# Nanobody edits against an Alteromonas thioredoxin

The target was thioredoxin from an unclassified Alteromonas, possibly a single domain of the protein.

Target sequence: MNLVPDDSHAGTTIAEPELVLLYFTAQWCAPCKQLGPSMSMLTEAYKAKVRVVKIDADEKFEMMRELGLRAIPALVLMHSDKRLDERIGLQSYNDLTQWLDSHIQLLKK

Starting nanobody, numbered sequentially rather than by an antibody scheme: QVQLVESGGGLVQVGGSLRLSCVVSGSSVDLGTRGWYRQAPGKRREMVADIITSSLVYYAGSVKGRFTISRDNAKKTSYLQMNNVKPEDTGVYYCRLEGWDSYWGQGTQVTVSS

This is the structural model for those sequences.
């Protein structure tokens, strides 16, 4: 995996949410369509704490292979530059909120 | 309303260099995920370079080592530095802001001539 830090200038500082949730989905994926409304609600509810990125699996299948993801829908939770956790398949909204809350709590040190 | 505006396209000689810029305007948008895509005539739009997170940056195999994506989120700008360009790099280049919704620029033409 070719990882390049986003550092365009020494001394430049950009504030970003440290938690990033990668959501791999595709139009042909029936379980992804079922998960969509929950992911939309999750994105809005957590916008101050988690950056949700919806990723089309067909556009970025090489990224999925490099991350070891073999199925969609897939959720990969990143903190800074480390993978914290992942979930594959259909999840309820409540399970997703409990999952994110547990990780947010652990990061409070 | 979010708008993305590319600039810096044009004619460049084989082996030469060109720098594309993409400025995002609009309020309340996450600037973390920036991409550059291209489309040659008769072909599908393909990813060129993509910043997903500060540590997850991806390049198409055909441009790896020659092109560099970067961003300056204080200026709401992303860049594609194109070095050692080849005829196959000819196409319309689009910047992308990717989050829950995707936003695309209108495209800027890059033409590589011998």
């Amino acid at each position: 995996m070719n990882l390049v830090p986003d550092d365009s200038h020494a001394g430049t500082t950009i504030a970003e949410p440290e938690l990033v949730l990668l959501y791999f989905t595709a139009q042909w994926c029936a379980p992804c369509k079922q998960l969509g409304p929950s992911m939309s609600m999750l994105t809005e509810a957590y916008k101050a704490k988690v950056r949700v990125v919806k990723i089309d699996a067909d556009e970025k299948f090489e990224m999925m292979r490099e991350l070891g993801l073999r199925a969609i829908p897939a959720l990969v939770l990143m903190h800074s530059d480390k993978r914290l956790d992942e979930r594959i398949g259909l999840q309820s909204y409540n399970d997703l909120t409990q999952w994110l809350d547990s990780h947010i709590q652990l990061l409070k040190k | 309303q979010v708008q993305l505006v590319e600039s810096g396209g044009g004619l460049v000689q084989v082996g030469g260099s060109l720098r594309l810029s993409c400025v995002v305007s609009g309020s309340s948008v996450d600037l973390g995920t920036r991409g550059w895509y291209r489309q040659a005539p008769g072909k599908r739009r393909e990813m060129v370079a993509d910043i997903i997170t500060s540590s997850l940056v991806y390049y198409a195999g055909s441009v790896k080592g020659r092109f560099t994506i970067s961003r300056d989120n204080a200026k709401k700008t992303s860049y594609l530095q194109m070095n050692n360009v080849k005829p196959e790099d000819t196409g319309v280049y689009y910047c992308r802001l990717e989050g829950w919704d995707s936003y695309w620029g209108q495209g800027t033409q890059v033409t590589v001539s011998s």

All structures and outcomes here were computed, not measured in an assay.

## The CDR2 edge and the charged contacts

S55T left predicted binding about the same as for the starting nanobody, the initial reference. The CDR2 serine had rested against target D81, while threonine only grazed target S80 and D81. The edit was not kept.

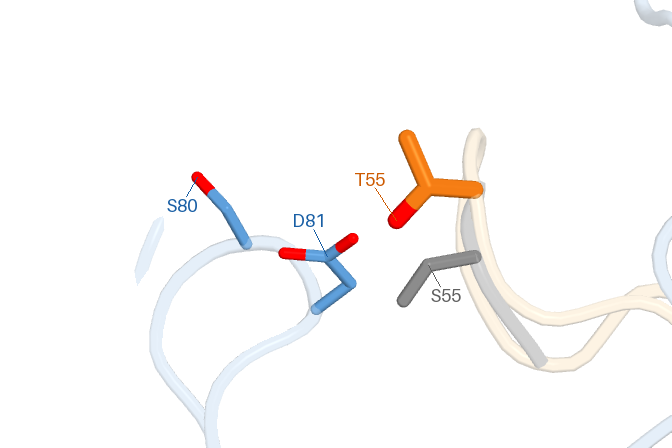
S55T beside target S80 and D81, with the old side chain gray, the new one orange and target residues blue. Each close-up shows one of several predicted models, with close polar atoms joined by dashes; a bond that most other predictions lack is treated as absent in the text.

T53M/E98T came out far behind in the prediction. In CDR2, methionine extended the threonine's contact with target V20 to the target's M78–D81 stretch, but in CDR3, T98 gave up the salt bridge to target K60. The nanobody moved, losing its hydrogen bonds from T33 and I52 to target R51 and its L56 contact with target M78. The wider reach at position 53 apparently did not compensate.

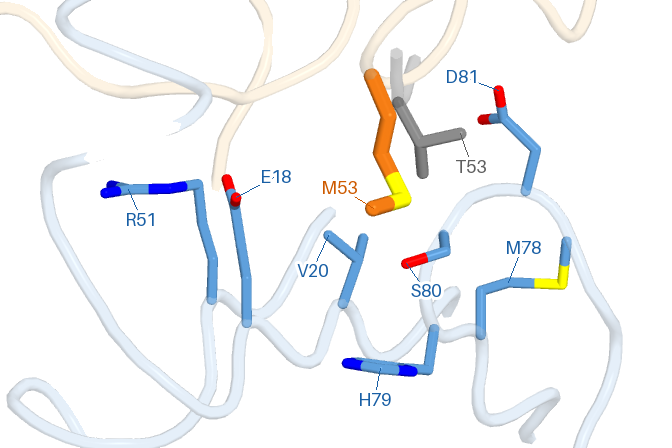
T53M with target V20, R51 and M78 through D81.

D30S/E98D was computed to be strongly unfavorable. Serine removed the CDR1 salt bridge to target R51. Aspartate, shorter than the glutamate it replaced, no longer paired with target K60 but stayed near the like charge of target E59. The binder shifted, and its G99 lost a backbone hydrogen bond to target K54. Either missing salt bridge could have contributed.

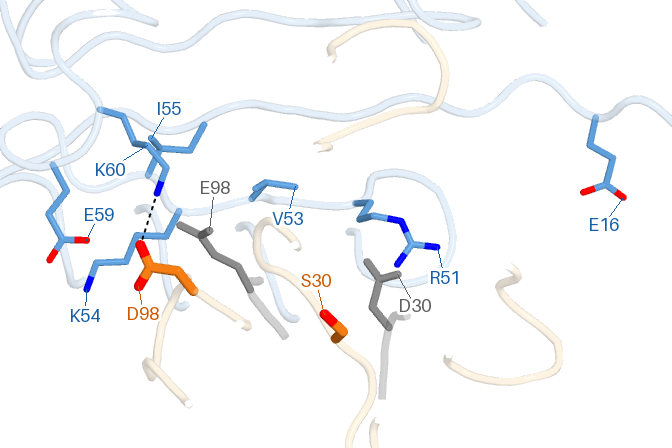
D30S and E98D with target R51, K54, E59 and K60.

With S55L/R96P, predicted binding was reduced. Leucine lay against target D81 much as serine had, whereas proline in CDR3 abandoned the arginine's salt bridge to target E59. In the altered pose, framework Y37 hydrogen-bonded to that glutamate, but binder D30 and T33 let go of target R51. Proline, uncharged and restrictive to the backbone, was the likelier cause, though it was not tested alone.

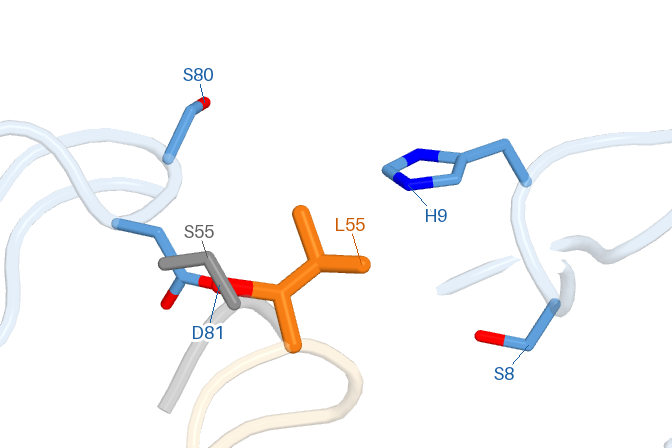
S55L with target S8, H9, S80 and D81.

## CDR1 and CDR2 along the target's strands

I52L/S54N came out behind the reference. In CDR2, I52 had touched target L22 and M63 and made a backbone hydrogen bond to target R51; leucine retained only M63. Position 54, previously without a stable partner, now met target T13 and hydrogen-bonded to target E16. The nanobody settled differently, and its D30 and T33 again lost target R51, which the new contacts seemingly could not offset.

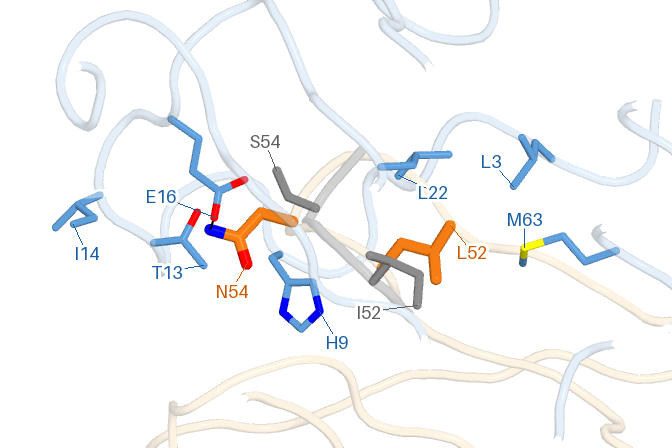
I52L and S54N with target T13, E16, L22 and M63, the old binder laid onto the new pose.

I52D/V57W was computed to be highly unfavorable, and the candidate could not be placed reliably on the target. Aspartate put a charge where isoleucine had met the nonpolar target L22 and M63, and tryptophan added bulk where valine had just brushed target V4. Either might have disrupted the fit, but there were no dependable contacts to judge by.

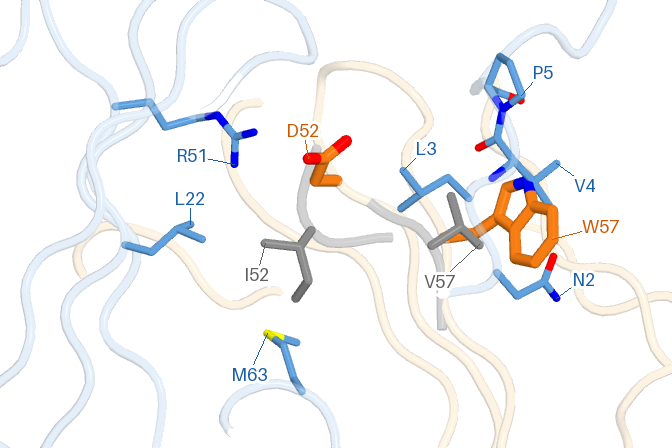
I52D and V57W near target V4, L22 and M63, the variant laid onto the earlier design's pose.

G32A/D50E reduced predicted binding. Alanine in CDR1, like glycine, only skimmed target R51, and glutamate in CDR2 preserved the aspartate's salt bridge to target K60. The pose changed, but the contacts did not explain the loss.

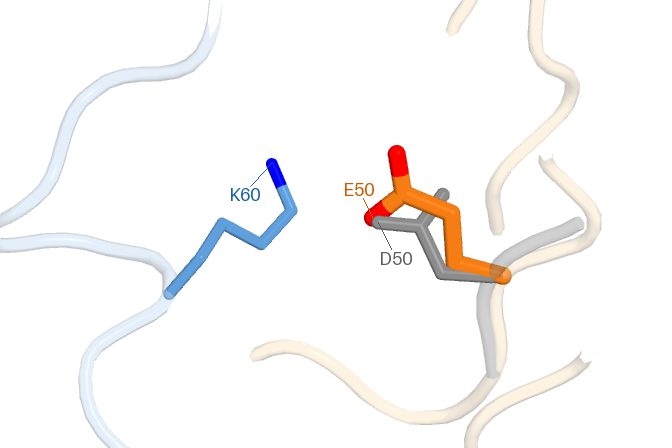
D50E with target K60.

T33Q/I52Y finished roughly level in the prediction. Glutamine traded the threonine's hydrogen bond to target R51 for contact with target V53. Tyrosine kept the isoleucine's contacts, added target V53 and I55, and hydrogen-bonded to target K60, while a shift brought binder R71 near the like-charged target R51. Gains and losses may have canceled, and the starting design remained the reference.

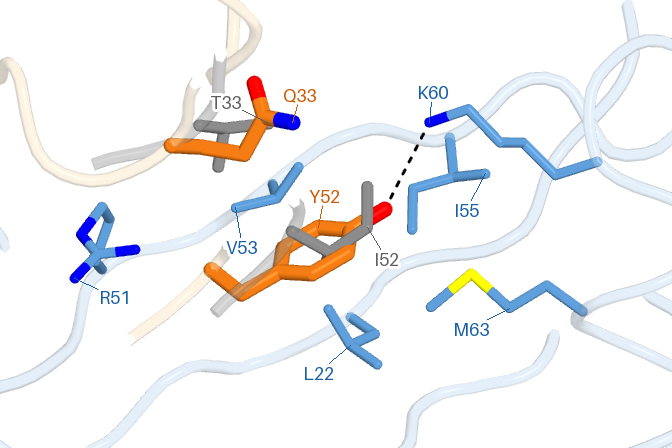
T33Q and I52Y with target L22, R51, V53, I55, K60 and M63.

T33L/L56W came out ahead in the prediction and became the reference. L33 gave up the hydrogen bond to target R51 and sat loosely by target V53, I55, K60 and M63. In CDR2, W56 kept the leucine's contact with target M78, added target L67 and D81, and hydrogen-bonded to the D81 backbone. As the nanobody resettled, its I52 reached target M78 but lost its bond to target R51. Fuller coverage of nonpolar surface may have helped, although neither edit could be credited alone.

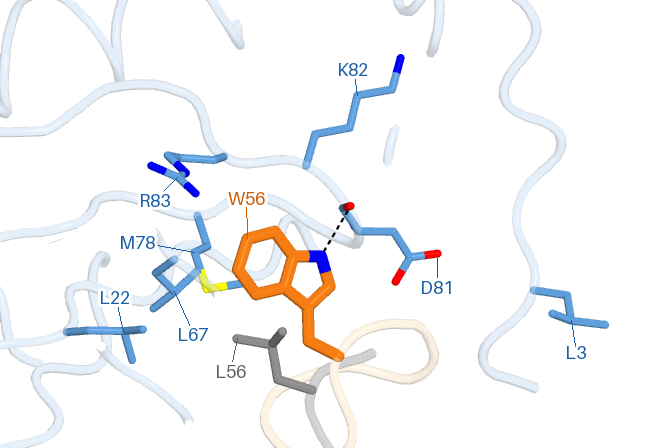
L56W with target L67, M78 and D81.

## CDR3 and the flanks of CDR2

S54Y/G99D fell far behind the new reference in the prediction. Tyrosine moved from the serine's faint contact with target D81 to target H9 and E16. Binder G99 had been hydrogen-bonded, backbone to backbone, with target K54; aspartate instead engaged target D56 and formed a salt bridge with target K60, close to the like-charged E59. The displaced binder also lost its I52 contact with target M78. The backbone pairing may have been worth more than these new polar contacts.

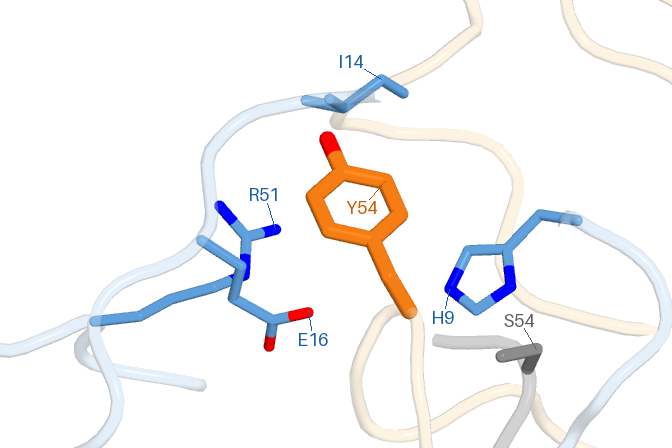
S54Y with target H9 and E16, the old binder laid onto the new pose.

Predicted binding dropped sharply with I52Y/W100Q. In CDR3, W100 had lain against target Y23, M39, S40, T43, V52 and K54, with a backbone hydrogen bond to V52. Glutamine retained only T43. With the binder repositioned, its Y52 met target V20 instead of L22, M63 and M78. Both nonpolar contact sites were disturbed at once, so their shares of the loss were unclear.

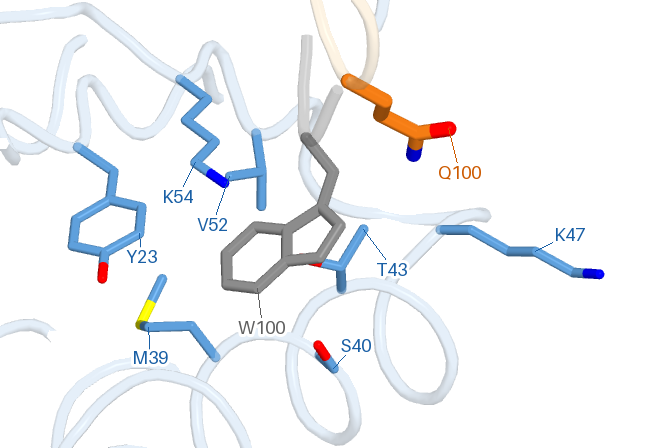
W100Q with target Y23, M39, S40, T43, V52 and K54.

Y58F/G99W was computed to be very unfavorable. Without its hydroxyl, the CDR2 ring at position 58 kept target M63 but lost E66. W99 touched target T43 and no longer paired with the target K54 backbone, and the neighboring binder W100 came away from target V52 as the pose changed. As with G99D, adding a side chain here may have prevented CDR3 from lying close to the target strand.

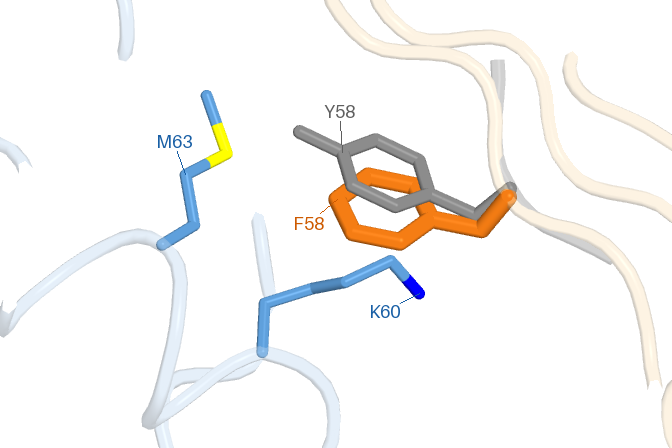
Y58F with target K60 and M63, the old binder laid onto the new pose.

W100I, on its own, came out behind in the prediction. Like glutamine, isoleucine held only target T43 and lost the backbone bond to target V52. The binder moved, separating its I52 from target M78 and its W56 from target D81. Since isoleucine is also nonpolar, the site appeared to need the breadth of the tryptophan ring as well as its hydrophobicity.

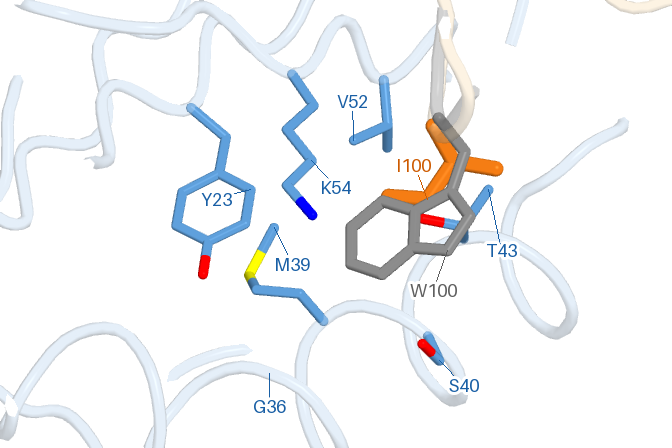
W100I with target Y23, M39, S40, T43, V52 and K54.

## CDR2 and CDR1 around target D81, L22 and R51

W56R improved predicted binding and was carried into the reference. Arginine kept the tryptophan's contacts with target M78 and D81, including the backbone hydrogen bond, but released target L67. Binder I52 also left target M78 as the pose adjusted. The contacts alone did not account for the gain. A flexible, positive side chain may suit the area around the acidic D81, although no salt bridge was seen.

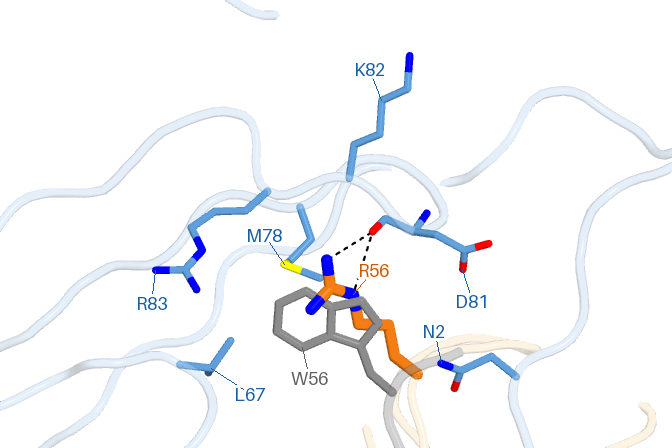
W56R with target L67, M78 and D81.

G32D/I52L was computed to be favorable, and this candidate became the reference. G32 had hardly reached target V53, whereas aspartate formed a salt bridge with target R51. L52 kept target L22 and let go of M63. Binder L33 left target V53, but V29 now leaned on target R51, and L31 on target P17 and V20. A better-seated CDR1 was a plausible explanation. I52L had also appeared in an unfavorable pair, so its own contribution remained uncertain.

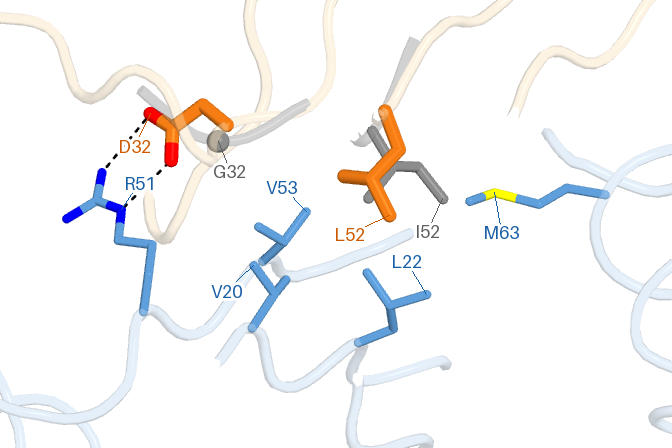
G32D and I52L with target V20, L22, R51, V53 and M63.

L52Y greatly reduced predicted binding. Tyrosine added target M63 to the leucine's contact with target L22, but the binder shifted and its V29 and L31 lost the contacts they had just gained. Tyrosine had been tolerated alongside T33Q in the starting design, so the cost probably depended on its surroundings: here the larger ring seemed to unseat CDR1.

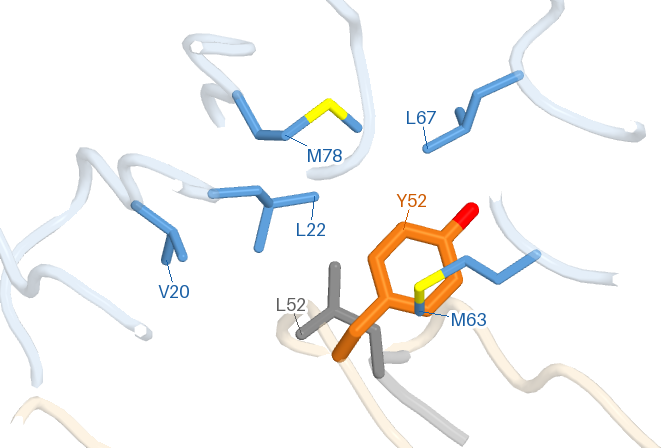
L52Y with target V20, L22 and M63.

V29S/L31N made no clear difference to predicted binding and was not kept. S29 stayed against target R51 and added a hydrogen bond to target E16. N31 remained against target V20 and R51, and exchanged the leucine's contact with target P17 for a hydrogen bond to its backbone. Binder D30 also made a backbone hydrogen bond to target E16, at the price of bringing like charges together. This edge seemed to accept polar and nonpolar side chains alike.

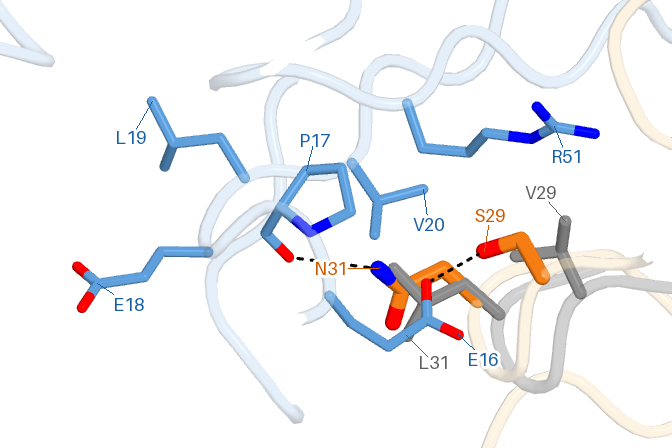
V29S and L31N with target E16, P17, V20 and R51.

L52Y/Y58L came out far behind in the prediction. Y52 touched target M63 in place of L22, and L58 kept target M63 while exchanging E66 for E62. The binder moved, and its V29 and L31 lost the same contacts as with L52Y alone. Because that edit had been very unfavorable by itself, little could be concluded about Y58L.

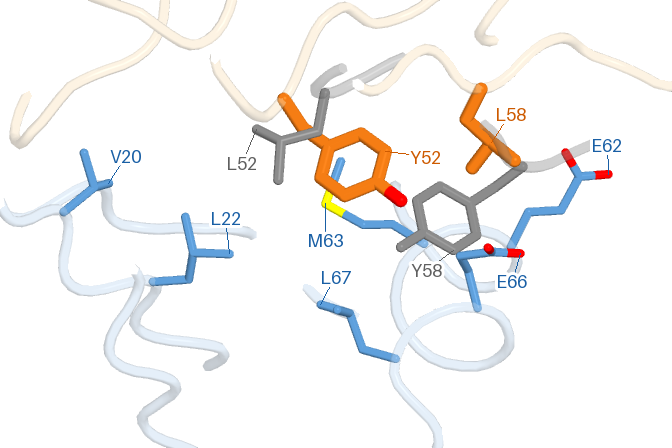
L52Y and Y58L with target L22, E62, M63 and E66.

For Y58E/G99L, predicted binding was severely reduced, and no trustworthy placement emerged. Glutamate replaced a ring that had rested on target M63 and E66, so it may have been repelled by that acidic helix. Leucine replaced the glycine that had paired with the target K54 backbone. Their effects could not be separated.

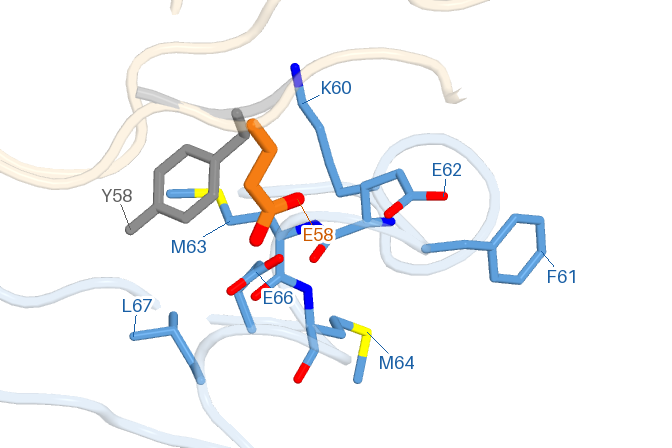
Y58E near target E62, M63 and E66, the variant laid onto the earlier design's pose.

## The interface as a whole

The best design carried G32D/T33L/I52L/L56R. It came out far ahead of the start in the prediction, with a confidently modelled interface.

Its sequence: QVQLVESGGGLVQVGGSLRLSCVVSGSSVDLDLRGWYRQAPGKRREMVADILTSSRVYYAGSVKGRFTISRDNAKKTSYLQMNNVKPEDTGVYYCRLEGWDSYWGQGTQVTVSS

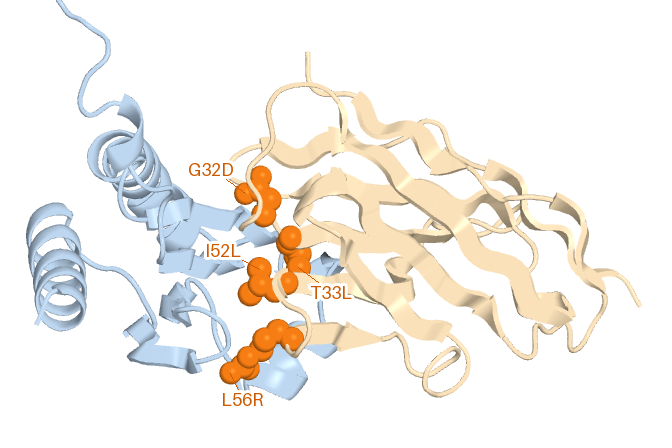
The final complex, with the target pale blue, the binder pale orange and side chains that differ from the start as orange spheres.

Against this target, the predictions favor a broad aromatic side chain at binder position 100, where tryptophan spanned target Y23, M39, S40, T43, V52 and K54. They favor glycine at 99, with both residues bonded to the target strand's backbone. Every candidate that replaced G99 fell far behind, though each carried a second edit.

On the nonpolar surface formed by target L22, I55 and M63, they favor medium aliphatic residues at binder positions 33 and 52, with Y58 against target M63 and E66. At binder position 56, arginine was preferred to tryptophan for reaching target M78 and the D81 backbone. They also favor complementary charges: binder D32 facing target R51, D50 and E98 facing target K60, and R96 facing target E59, although this evidence came from paired edits. Binder positions 29, 31 and 55 tolerated the modest polar substitutions tried.

The predictions argue against shrinking binder W100, adding a side chain at 99, breaking the salt bridges, putting an acid at 52 or 58, or placing tyrosine at 52 once CDR1 is seated. Extra contacts at one position tended not to pay when they pulled the rest of the nanobody out of place.